# Reading mutations in a minibinder for uL11

The target is large ribosomal subunit protein uL11 from Candidatus Thorarchaeota: MCCVRAESTASGVVLKLSEKDVIVDAMVEGGKASGGPPIGPALGPTGVNIFQVVTKINEITQPFAGLKVPVKIIVNPNDKSFEVEVGTPPTSALILKEVGAAKGSGEPNTNIVGNITLDQMKSVAKGKESDLSALTMKGAVMIISGTCGQMGVTIEGKTAKEFQAEVREGTWDAQLDEPLRE

The starting design is a 67-residue helical minibinder: PSYAAMQRLYLRAMRNFVLWLDVEGDVSDAAMARVRRLYREVEAEYERNGRVDMEAARRRLIAILNQ

Here is the predicted structure of the unmutated complex.
Amino acid sequence: MCCVRAESTASGVVLKLSEKDVIVDAMVEGGKASGGPPIGPALGPTGVNIFQVVTKINEITQPFAGLKVPVKIIVNPNDKSFEVEVGTPPTSALILKEVGAAKGSGEPNTNIVGNITLDQMKSVAKGKESDLSALTMKGAVMIISGTCGQMGVTIEGKTAKEFQAEVREGTWDAQLDEPLRE
Amino acid sequence: PSYAAMQRLYLRAMRNFVLWLDVEGDVSDAAMARVRRLYREVEAEYERNGRVDMEAARRRLIAILNQ
């Protein structure tokens, strides 16, 4: 209701904004999602067609019948479009798993909790390709290295800042010359 | 969606689920090694043939996880 008047504003000023998607995470049994809690109530405020979302969840999770599957539902509240995918852990959790650490550092500049190799970073990047805005492996590795720095993980034995500078200079280009997408 | 598009969606869904199992799934290291190997076999089949036999993959995955 409130959005209709914004589109009729003259002078081309569109207050549409925000592209802040609404994200809902849920566990479902493959192929057996329903519009009840927690999915229905979480999606209701967005105005999305809950039946269509549930149908898509069941379509994508049907091959996992008999298993509990994490799903991520991404709704654009402006046009009511949505996407459904099987969820993945956060990038930080994937990094911790790769380096064998239990948790990140509370003081990342002084308390280092692990070291990640470039091959491990590429593995994280491929696992998060749909969540990263990068188009290339080099770009994805730059984003993930920032997360490493925030959590006290060195990269190839270097600080995140040192590693990122080397990537920008092209030092790692031969090892980054592979597609991000499979 | 086309058959090929659905095959790609299923392969991505399986990759995501394998990542989730590795971190959140409370799966033994031995079982997880077998899950990763299963995924690599499915991925290789998709790259050779453009298709994924998800029913076979699902049965093998359940068998590994019930060990």

The binder's first helix lies across a hydrophobic target patch around Phe64, Leu67, Val69 and Pro70, reaching toward charged Lys97 and Glu129. Its third helix covers the target loop from Pro63 to Leu67. All structures and outcomes here are computed, and none has been tested experimentally. Each mutant is made from, and compared with, the best design so far.

## R12Q, M14Y, R15I, M54Q

Problem: Binder Arg12 grazes target Glu129 and Ser130, Met14 touches Phe64, Arg15 pairs with Glu129, and Met54 meets Pro63. Do these mutations strengthen, weaken or preserve predicted binding?

Solution: They weaken it greatly, and no reliable pose emerges. Removing two arginines near an acidic residue may contribute.

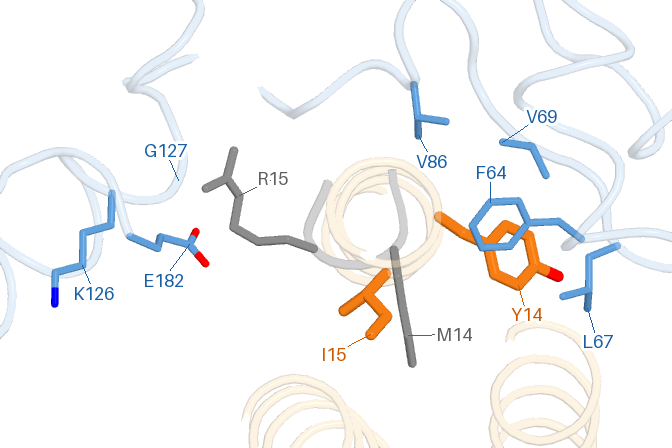
M14Y and R15I overlaid on the earlier pose near target Phe64 and Lys126, with old side chains gray, new ones orange and target residues blue. In every panel, a dashed line is a polar contact in that particular model; the text follows the consensus of the predictions, so the two can differ.

## Y10R, R12M, F17L, L61I

Problem: Binder Tyr10 rests on target Pro63, Arg12 skims Glu129, Phe17 fills the hydrophobic patch, and Leu61 touches Leu67. True or false: these mutations impair predicted recognition.

Solution: True, severely. The binder has no dependable placement, perhaps because two rings that covered nonpolar surface are gone.

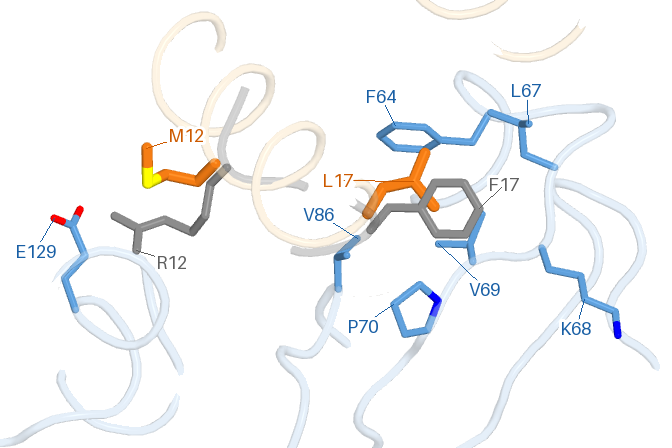
F17L and R12M near target Phe64, Leu67 and Glu129.

## N16M, L19A, W20L, V23E

Problem: Binder Asn16 hydrogen-bonds to the target's Val86 backbone, Leu19 contacts Leu94 and Gly127, Trp20 covers Met27 and Pro70, and Val23 meets Pro89 and Lys97. Does this mutant gain or lose predicted affinity?

Solution: It loses heavily, and its pose is uncertain. Dropping a hydrogen-bonding amide while shrinking two hydrophobic side chains plausibly loosens the first helix.

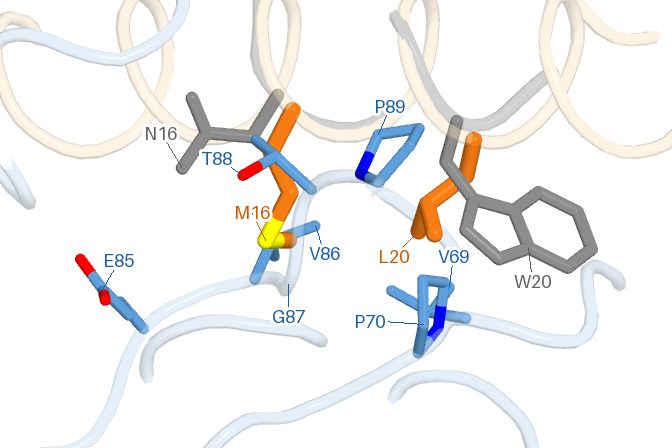
N16M and W20L overlaid on the earlier pose near target Val86 and Pro70.

## Y10I, A13M, R15N, N16Y

Problem: Binder Tyr10 touches target Pro63, Ala13 sits against Phe64 and Val86, Arg15 pairs with Glu129, and Asn16 bonds to Val86's backbone. Is the predicted effect gain, loss or neutral?

Solution: A large loss, without a trustworthy pose. Bulkier residues at 13 and 16 may crowd target Val86.

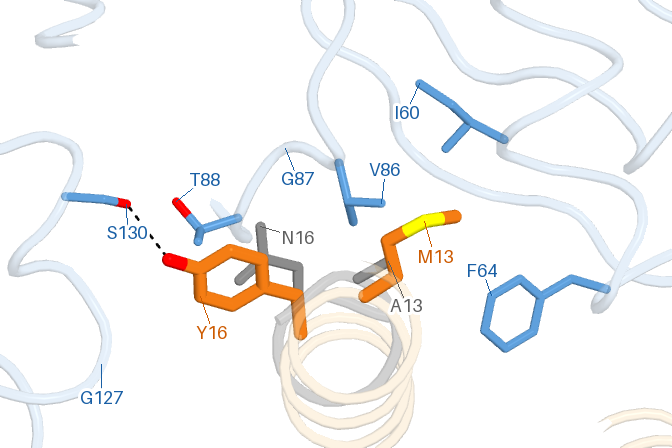
N16Y and A13M near target Phe64, Val86 and Thr88.

## Y10F, R15H, F17Y, V23R

Problem: Binder Tyr10 contacts target Pro63, Arg15 Glu129, Phe17 the hydrophobic patch, and Val23 Pro89 and Lys97. Is this mutant predicted to be better, worse or tied?

Solution: Far worse, with no convincing placement. Possibly it suffers from losing Arg15's salt bridge and putting positive charge beside target Lys97.

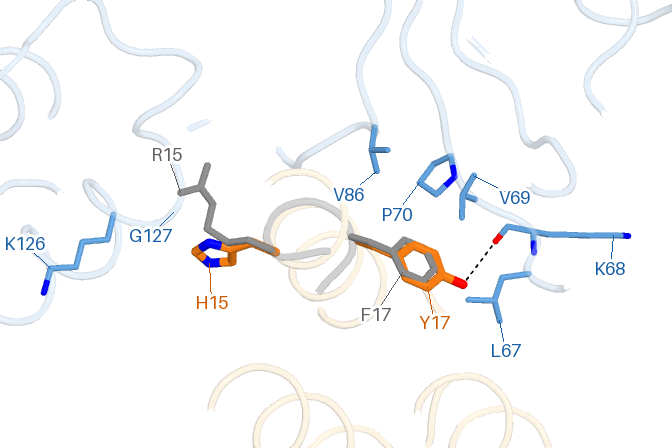
F17Y and R15H near target Leu67, Pro70 and Lys126.

## A13H, L61E, I62F, L65F

Problem: Binder Ala13 faces target Phe64 and Val86. On the third helix, Leu61 and Ile62 press against target Leu67, which Leu65 brushes. Are these mutations likely to strengthen binding?

Solution: No, predicted binding falls sharply and the pose is unresolved. Glutamate suits a leucine neighbor poorly, and histidine may not fit alanine's space.

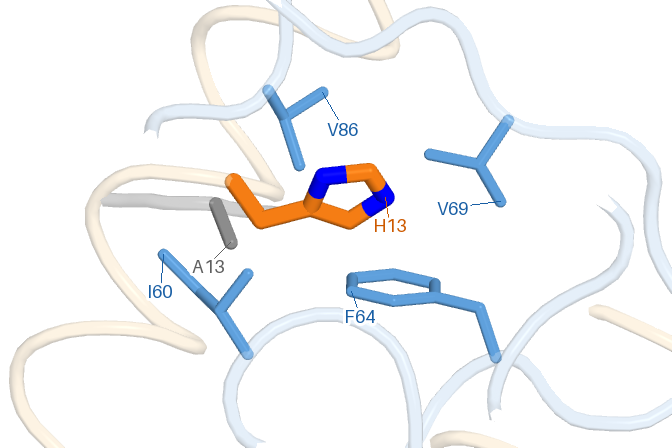
A13H overlaid on the earlier pose near target Phe64 and Val86.

## M54V, R58F

Problem: On the binder's third helix, Met54 touches target Pro63, while Arg58 lies along Pro63 to Ala65 and bonds to Ala65's backbone. Is binding predicted to strengthen, weaken or hold?

Solution: It strengthens, and both mutations carry forward. Phe58 lies against target Pro63 and Phe64, while Val54 makes no lasting contact. Aromatic packing may compensate for the hydrogen bond, but binder Ala13, Met14 and Leu61 also lose contacts, so the gain is not fully explained.

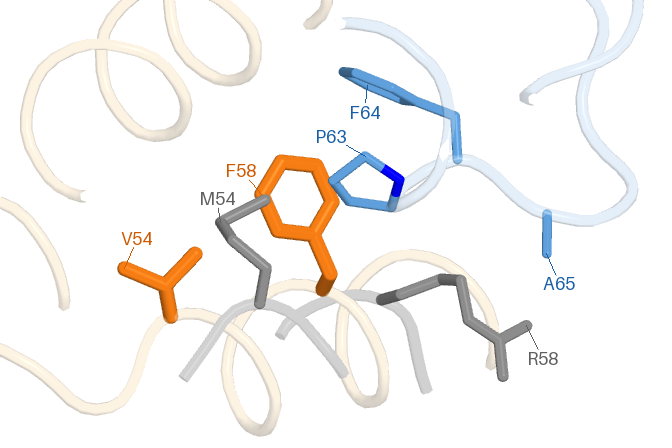
R58F and M54V near target Pro63, Phe64 and Ala65.

## L9Q, W20Y, D22E, F58R

Problem: Binder Leu9 touches target Ile60, Trp20 covers Met27 and Pro70, Asp22 pairs with Lys97, and Phe58 meets Pro63 and Phe64. True or false: these mutations impair predicted recognition.

Solution: False, it stays about steady, and the mutant is set aside. Gln9 hydrogen-bonds to target Lys56 and Glu59, Glu22 keeps the salt bridge, and Arg58 regains Ala65's backbone. Tyr20 loses target Met27, and binder Tyr10 loses a backbone bond to Glu59. These shifts may cancel.

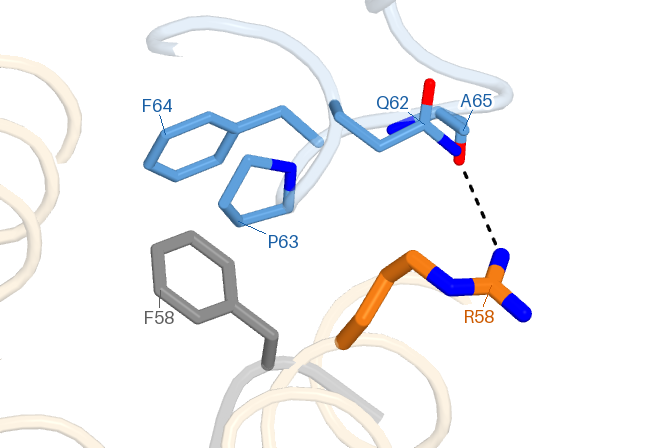
F58R near target Pro63, Phe64 and Ala65.

## L9Y, A13L, R15G, L19Y

Problem: Binder Leu9 meets target Ile60, Ala13 touches Phe64, Arg15 engages Glu129 and Lys126's backbone, and Leu19 contacts Leu94 and Gly127. Does predicted affinity rise or fall?

Solution: It falls steeply. Tyr9 keeps target Ile60 and Leu13 adds Ile60 and Val86, but Gly15 loses its partners and Tyr19 only brushes Pro89. Extra packing apparently cannot offset these losses, and glycine may destabilize the helix.

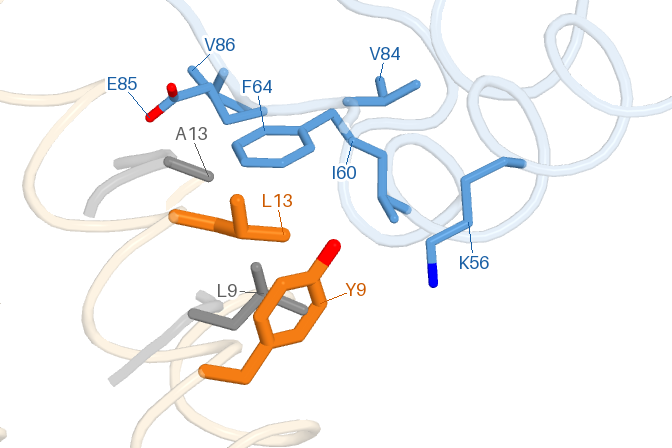
A13L and L9Y near target Ile60, Phe64 and Val86.

## R12M, A13Q, R15M, F58L

Problem: Binder Arg12 now pairs with target Glu85 and Glu129, Ala13 touches Phe64, Arg15 also pairs with Glu129, and Phe58 covers Pro63 and Phe64. Is the predicted effect gain, loss or neutral?

Solution: A large loss, with no reliable pose. Methionines cannot form the arginines' salt bridges, and glutamine may crowd position 13.

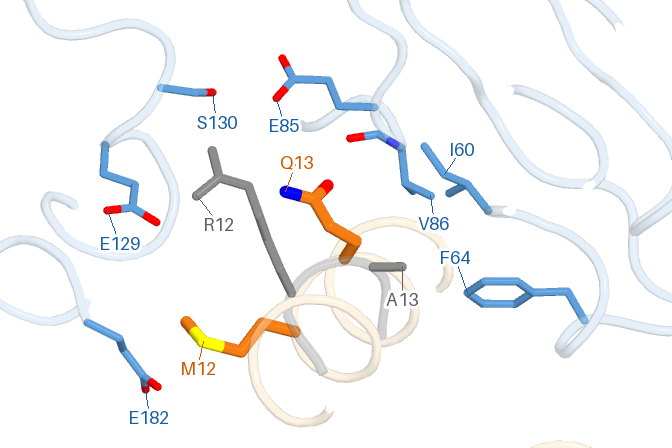
A13Q and R12M overlaid on the earlier pose near target Phe64, Glu85 and Glu129.

## M6R, N16K, L19Q, D22L

Problem: Binder Met6 grazes target Glu59, Asn16 bonds to Val86's backbone, Leu19 touches Leu94 and Gly127, and Asp22 pairs with Lys97. Is this mutant predicted to be better, worse or tied?

Solution: Better, and all four mutations carry forward. Lys16 forms salt bridges with target Glu85 and Glu129 and bonds to Ser130 and Gly127's backbone. Gln19 keeps leucine's packing and adds bonds to the Ser123 and Val124 backbones. Leu22 rests on target Lys97, Arg6 has no steady partner, and binder Arg15 trades Glu129 for Lys126. The new polar network probably helps, though no mutation is tested alone.

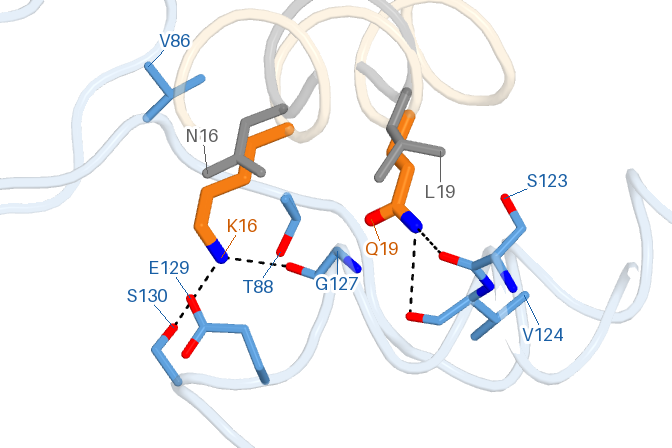
N16K and L19Q near target Ser123, Gly127 and Glu129.

## M14V, F17V

Problem: Binder Met14 now just brushes target Phe64, while Phe17 contacts Phe64, Leu67, Val69 and Pro70. Are these mutations likely to strengthen binding?

Solution: No, predicted binding is much weaker and the placement uncertain. Valine is probably too short to span the patch, and its branching is unfavorable in helices.

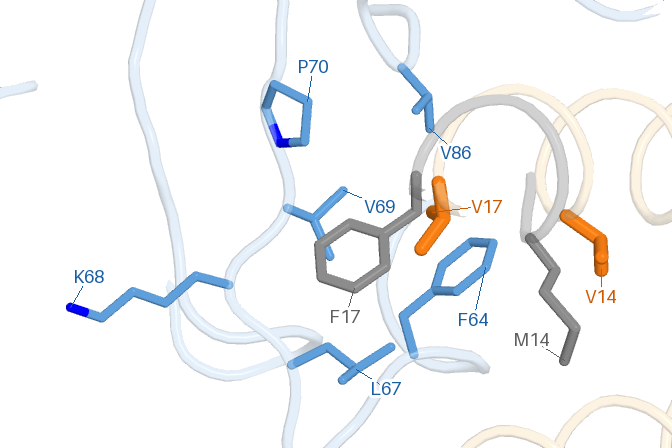
F17V and M14V near target Phe64, Leu67 and Pro70.

## R12Q, K16R, E24L, R36K

Problem: Binder Arg12 and Lys16 pair with target Glu85 and Glu129, Glu24 skims Pro89, and second-helix Arg36 pairs with Glu98. Is binding predicted to strengthen, weaken or hold?

Solution: It weakens. Arg16 keeps target Glu85 and bonds to Val86's backbone but loses Glu129, Gly127 and Ser130. Gln12, Leu24 and Lys36 make no lasting contacts. The thinner charge network is a plausible cause.

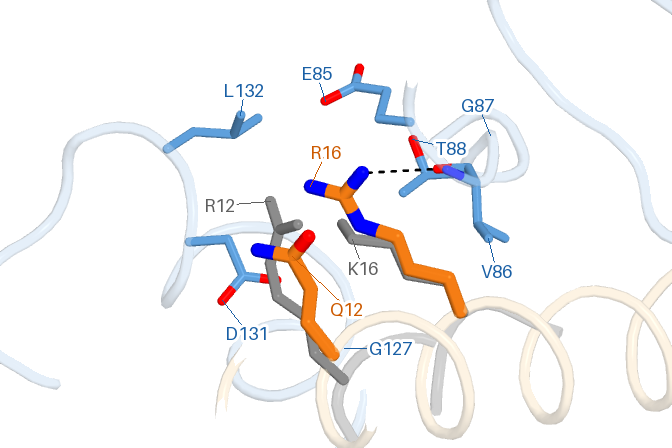
K16R and R12Q near target Glu85, Val86 and Gly127.

## K16H, F17Y

Problem: Binder Lys16 bridges target Glu85 and Glu129, and Phe17 fills the hydrophobic patch. True or false: these mutations impair predicted recognition.

Solution: False, it barely changes, and the best design so far stays. His16 bonds to target Glu129 and Val86's backbone, and Tyr17 keeps phenylalanine's contacts. Hydrogen bonds can apparently replace salt bridges here, and the earlier F17Y mutant's decline probably owed more to its other mutations.

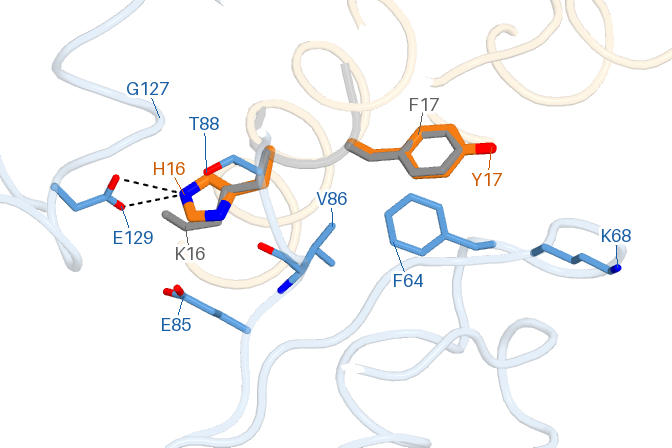
K16H and F17Y near target Phe64, Val86 and Glu129.

## L9Q, R12L, R15Q, F58D

Problem: Binder Leu9 touches target Glu59 and Ile60, Arg12 pairs with Glu85 and Glu129, Arg15 lies on Lys126 and Gly127, and Phe58 covers Pro63 and Phe64. Does predicted affinity rise or fall?

Solution: It falls sharply, leaving no dependable pose. Two arginines are gone, and short, charged aspartate probably covers the nonpolar loop poorly.

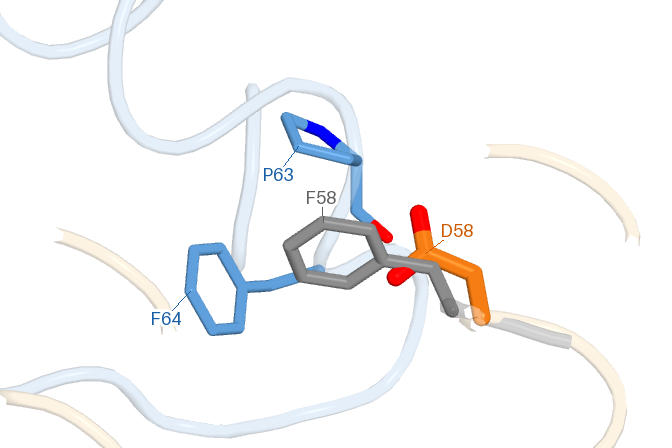
F58D overlaid on the earlier pose near target Pro63 and Phe64.

## L9N, M14L, R15K, F17Q

Problem: Binder Leu9 contacts target Glu59 and Ile60, Met14 grazes Phe64, Arg15 meets Lys126 and Gly127, and Phe17 occupies the hydrophobic patch. Is the predicted effect gain, loss or neutral?

Solution: A large loss, with the pose unresolved. Polar glutamine replacing the ring at 17 is a likely contributor.

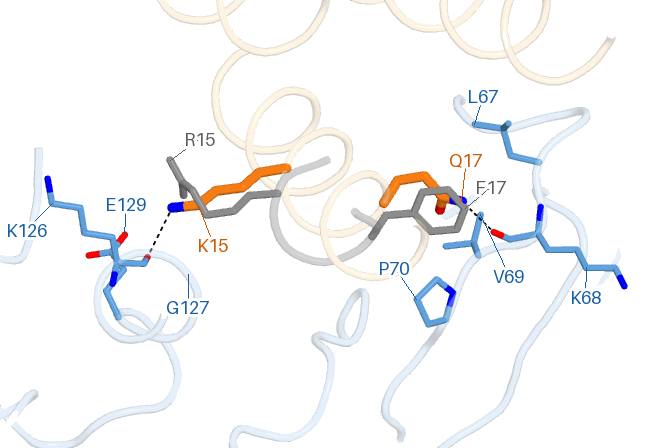
F17Q and R15K near target Leu67, Pro70 and Lys126.

## Y3P, L9Q, V54M, F58R

Problem: Binder Tyr3 and Val54 have no steady partners, Leu9 touches target Glu59 and Ile60, and Phe58 covers Pro63 and Phe64. Is this mutant predicted to be better, worse or tied?

Solution: Better, and all four mutations carry forward. Gln9 bonds to target Lys56 and keeps Ile60, while Pro3 stays clear. Restored Met54 and Arg58 recover target Pro63 and Ala65's backbone, respectively. Binder Tyr10, Met14 and Leu61 gain packing on the same loop, which may outweigh the salt bridges lost by binder Arg12 and Glu43. The better pair at 54 and 58 seems to depend on the surrounding sequence.

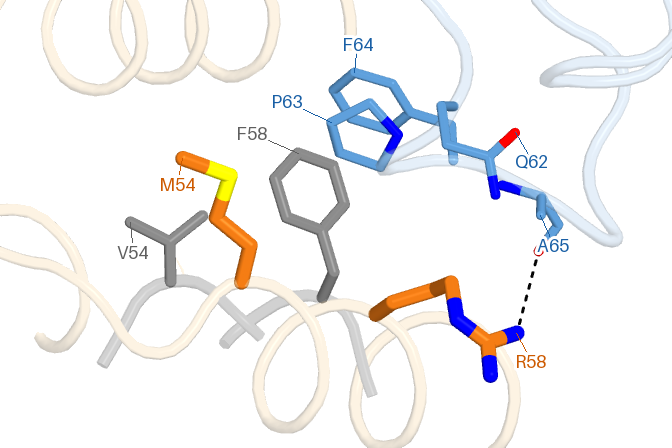
F58R and V54M near target Pro63, Phe64 and Ala65.

## R15W, Q19H, L22M, R36Q

Problem: Binder Arg15 lies near target Lys126, a like charge, and pairs with Glu182. Gln19 bonds to Ser123's backbone, Leu22 touches Lys97, and Arg36 pairs with Glu98. Are these mutations likely to strengthen binding?

Solution: No, predicted binding drops greatly. Trp15 lies against target Leu94, Val124 and Gly127, His19 keeps only Leu94, Met22 stays on Lys97, and Gln36 loses its partner. Lost salt bridges and hydrogen bonds probably outweigh the added hydrophobic contact.

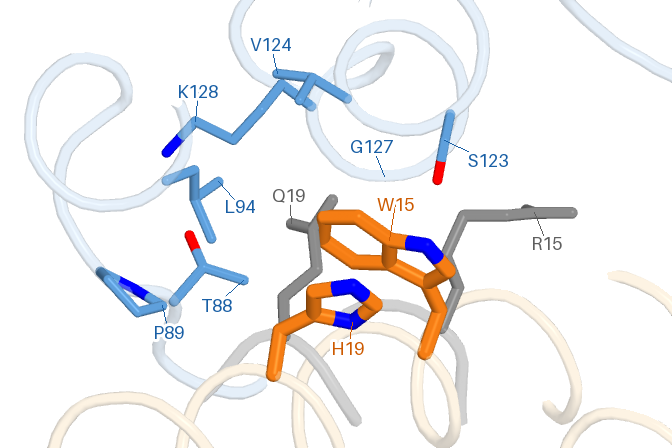
Q19H and R15W near target Leu94, Ser123 and Gly127.

## What this target wants

The best design overall carries Y3P, M6R, L9Q, N16K, L19Q and D22L. It is predicted to bind far better than the start, with a confidently modelled interface.

Final sequence: PSPAARQRQYLRAMRKFVQWLLVEGDVSDAAMARVRRLYREVEAEYERNGRVDMEAARRRLIAILNQ

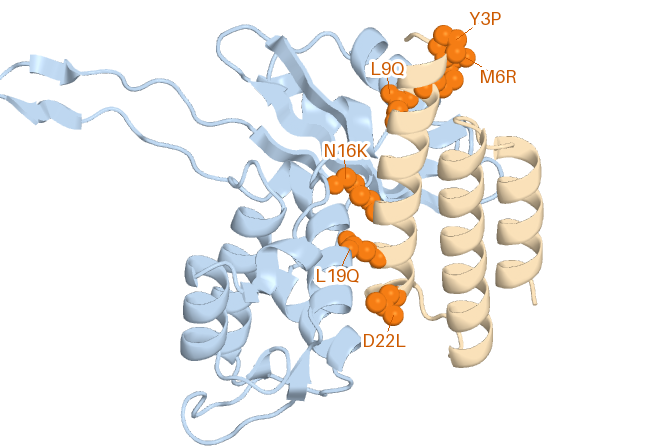
The final complex, with the target pale blue, the binder pale orange and side chains that differ from the start as orange spheres.

Because mutations come in groups, preferences at individual positions remain inferences. The predictions favor an aromatic ring at binder position 17 over target Phe64, Leu67, Val69 and Pro70, flanked by small Ala13 and aromatic residues at 10 and 20. The target's Pro63 to Leu67 loop suits arginine or phenylalanine at binder position 58, with hydrophobic support from 61 and 62.

Around that core, the predictions favor polar partners: lysine or histidine at binder position 16 toward target Glu129, Gln19 reaching Ser123's backbone, Gln9 beside Lys56, and Arg36 opposite Glu98. Every mutant replacing binder Arg12 or Arg15 fares worse, even though their partners shift. The predictions argue against removing those arginines, enlarging position 13, losing the ring at 17, or trading the polar network for hydrophobic bulk.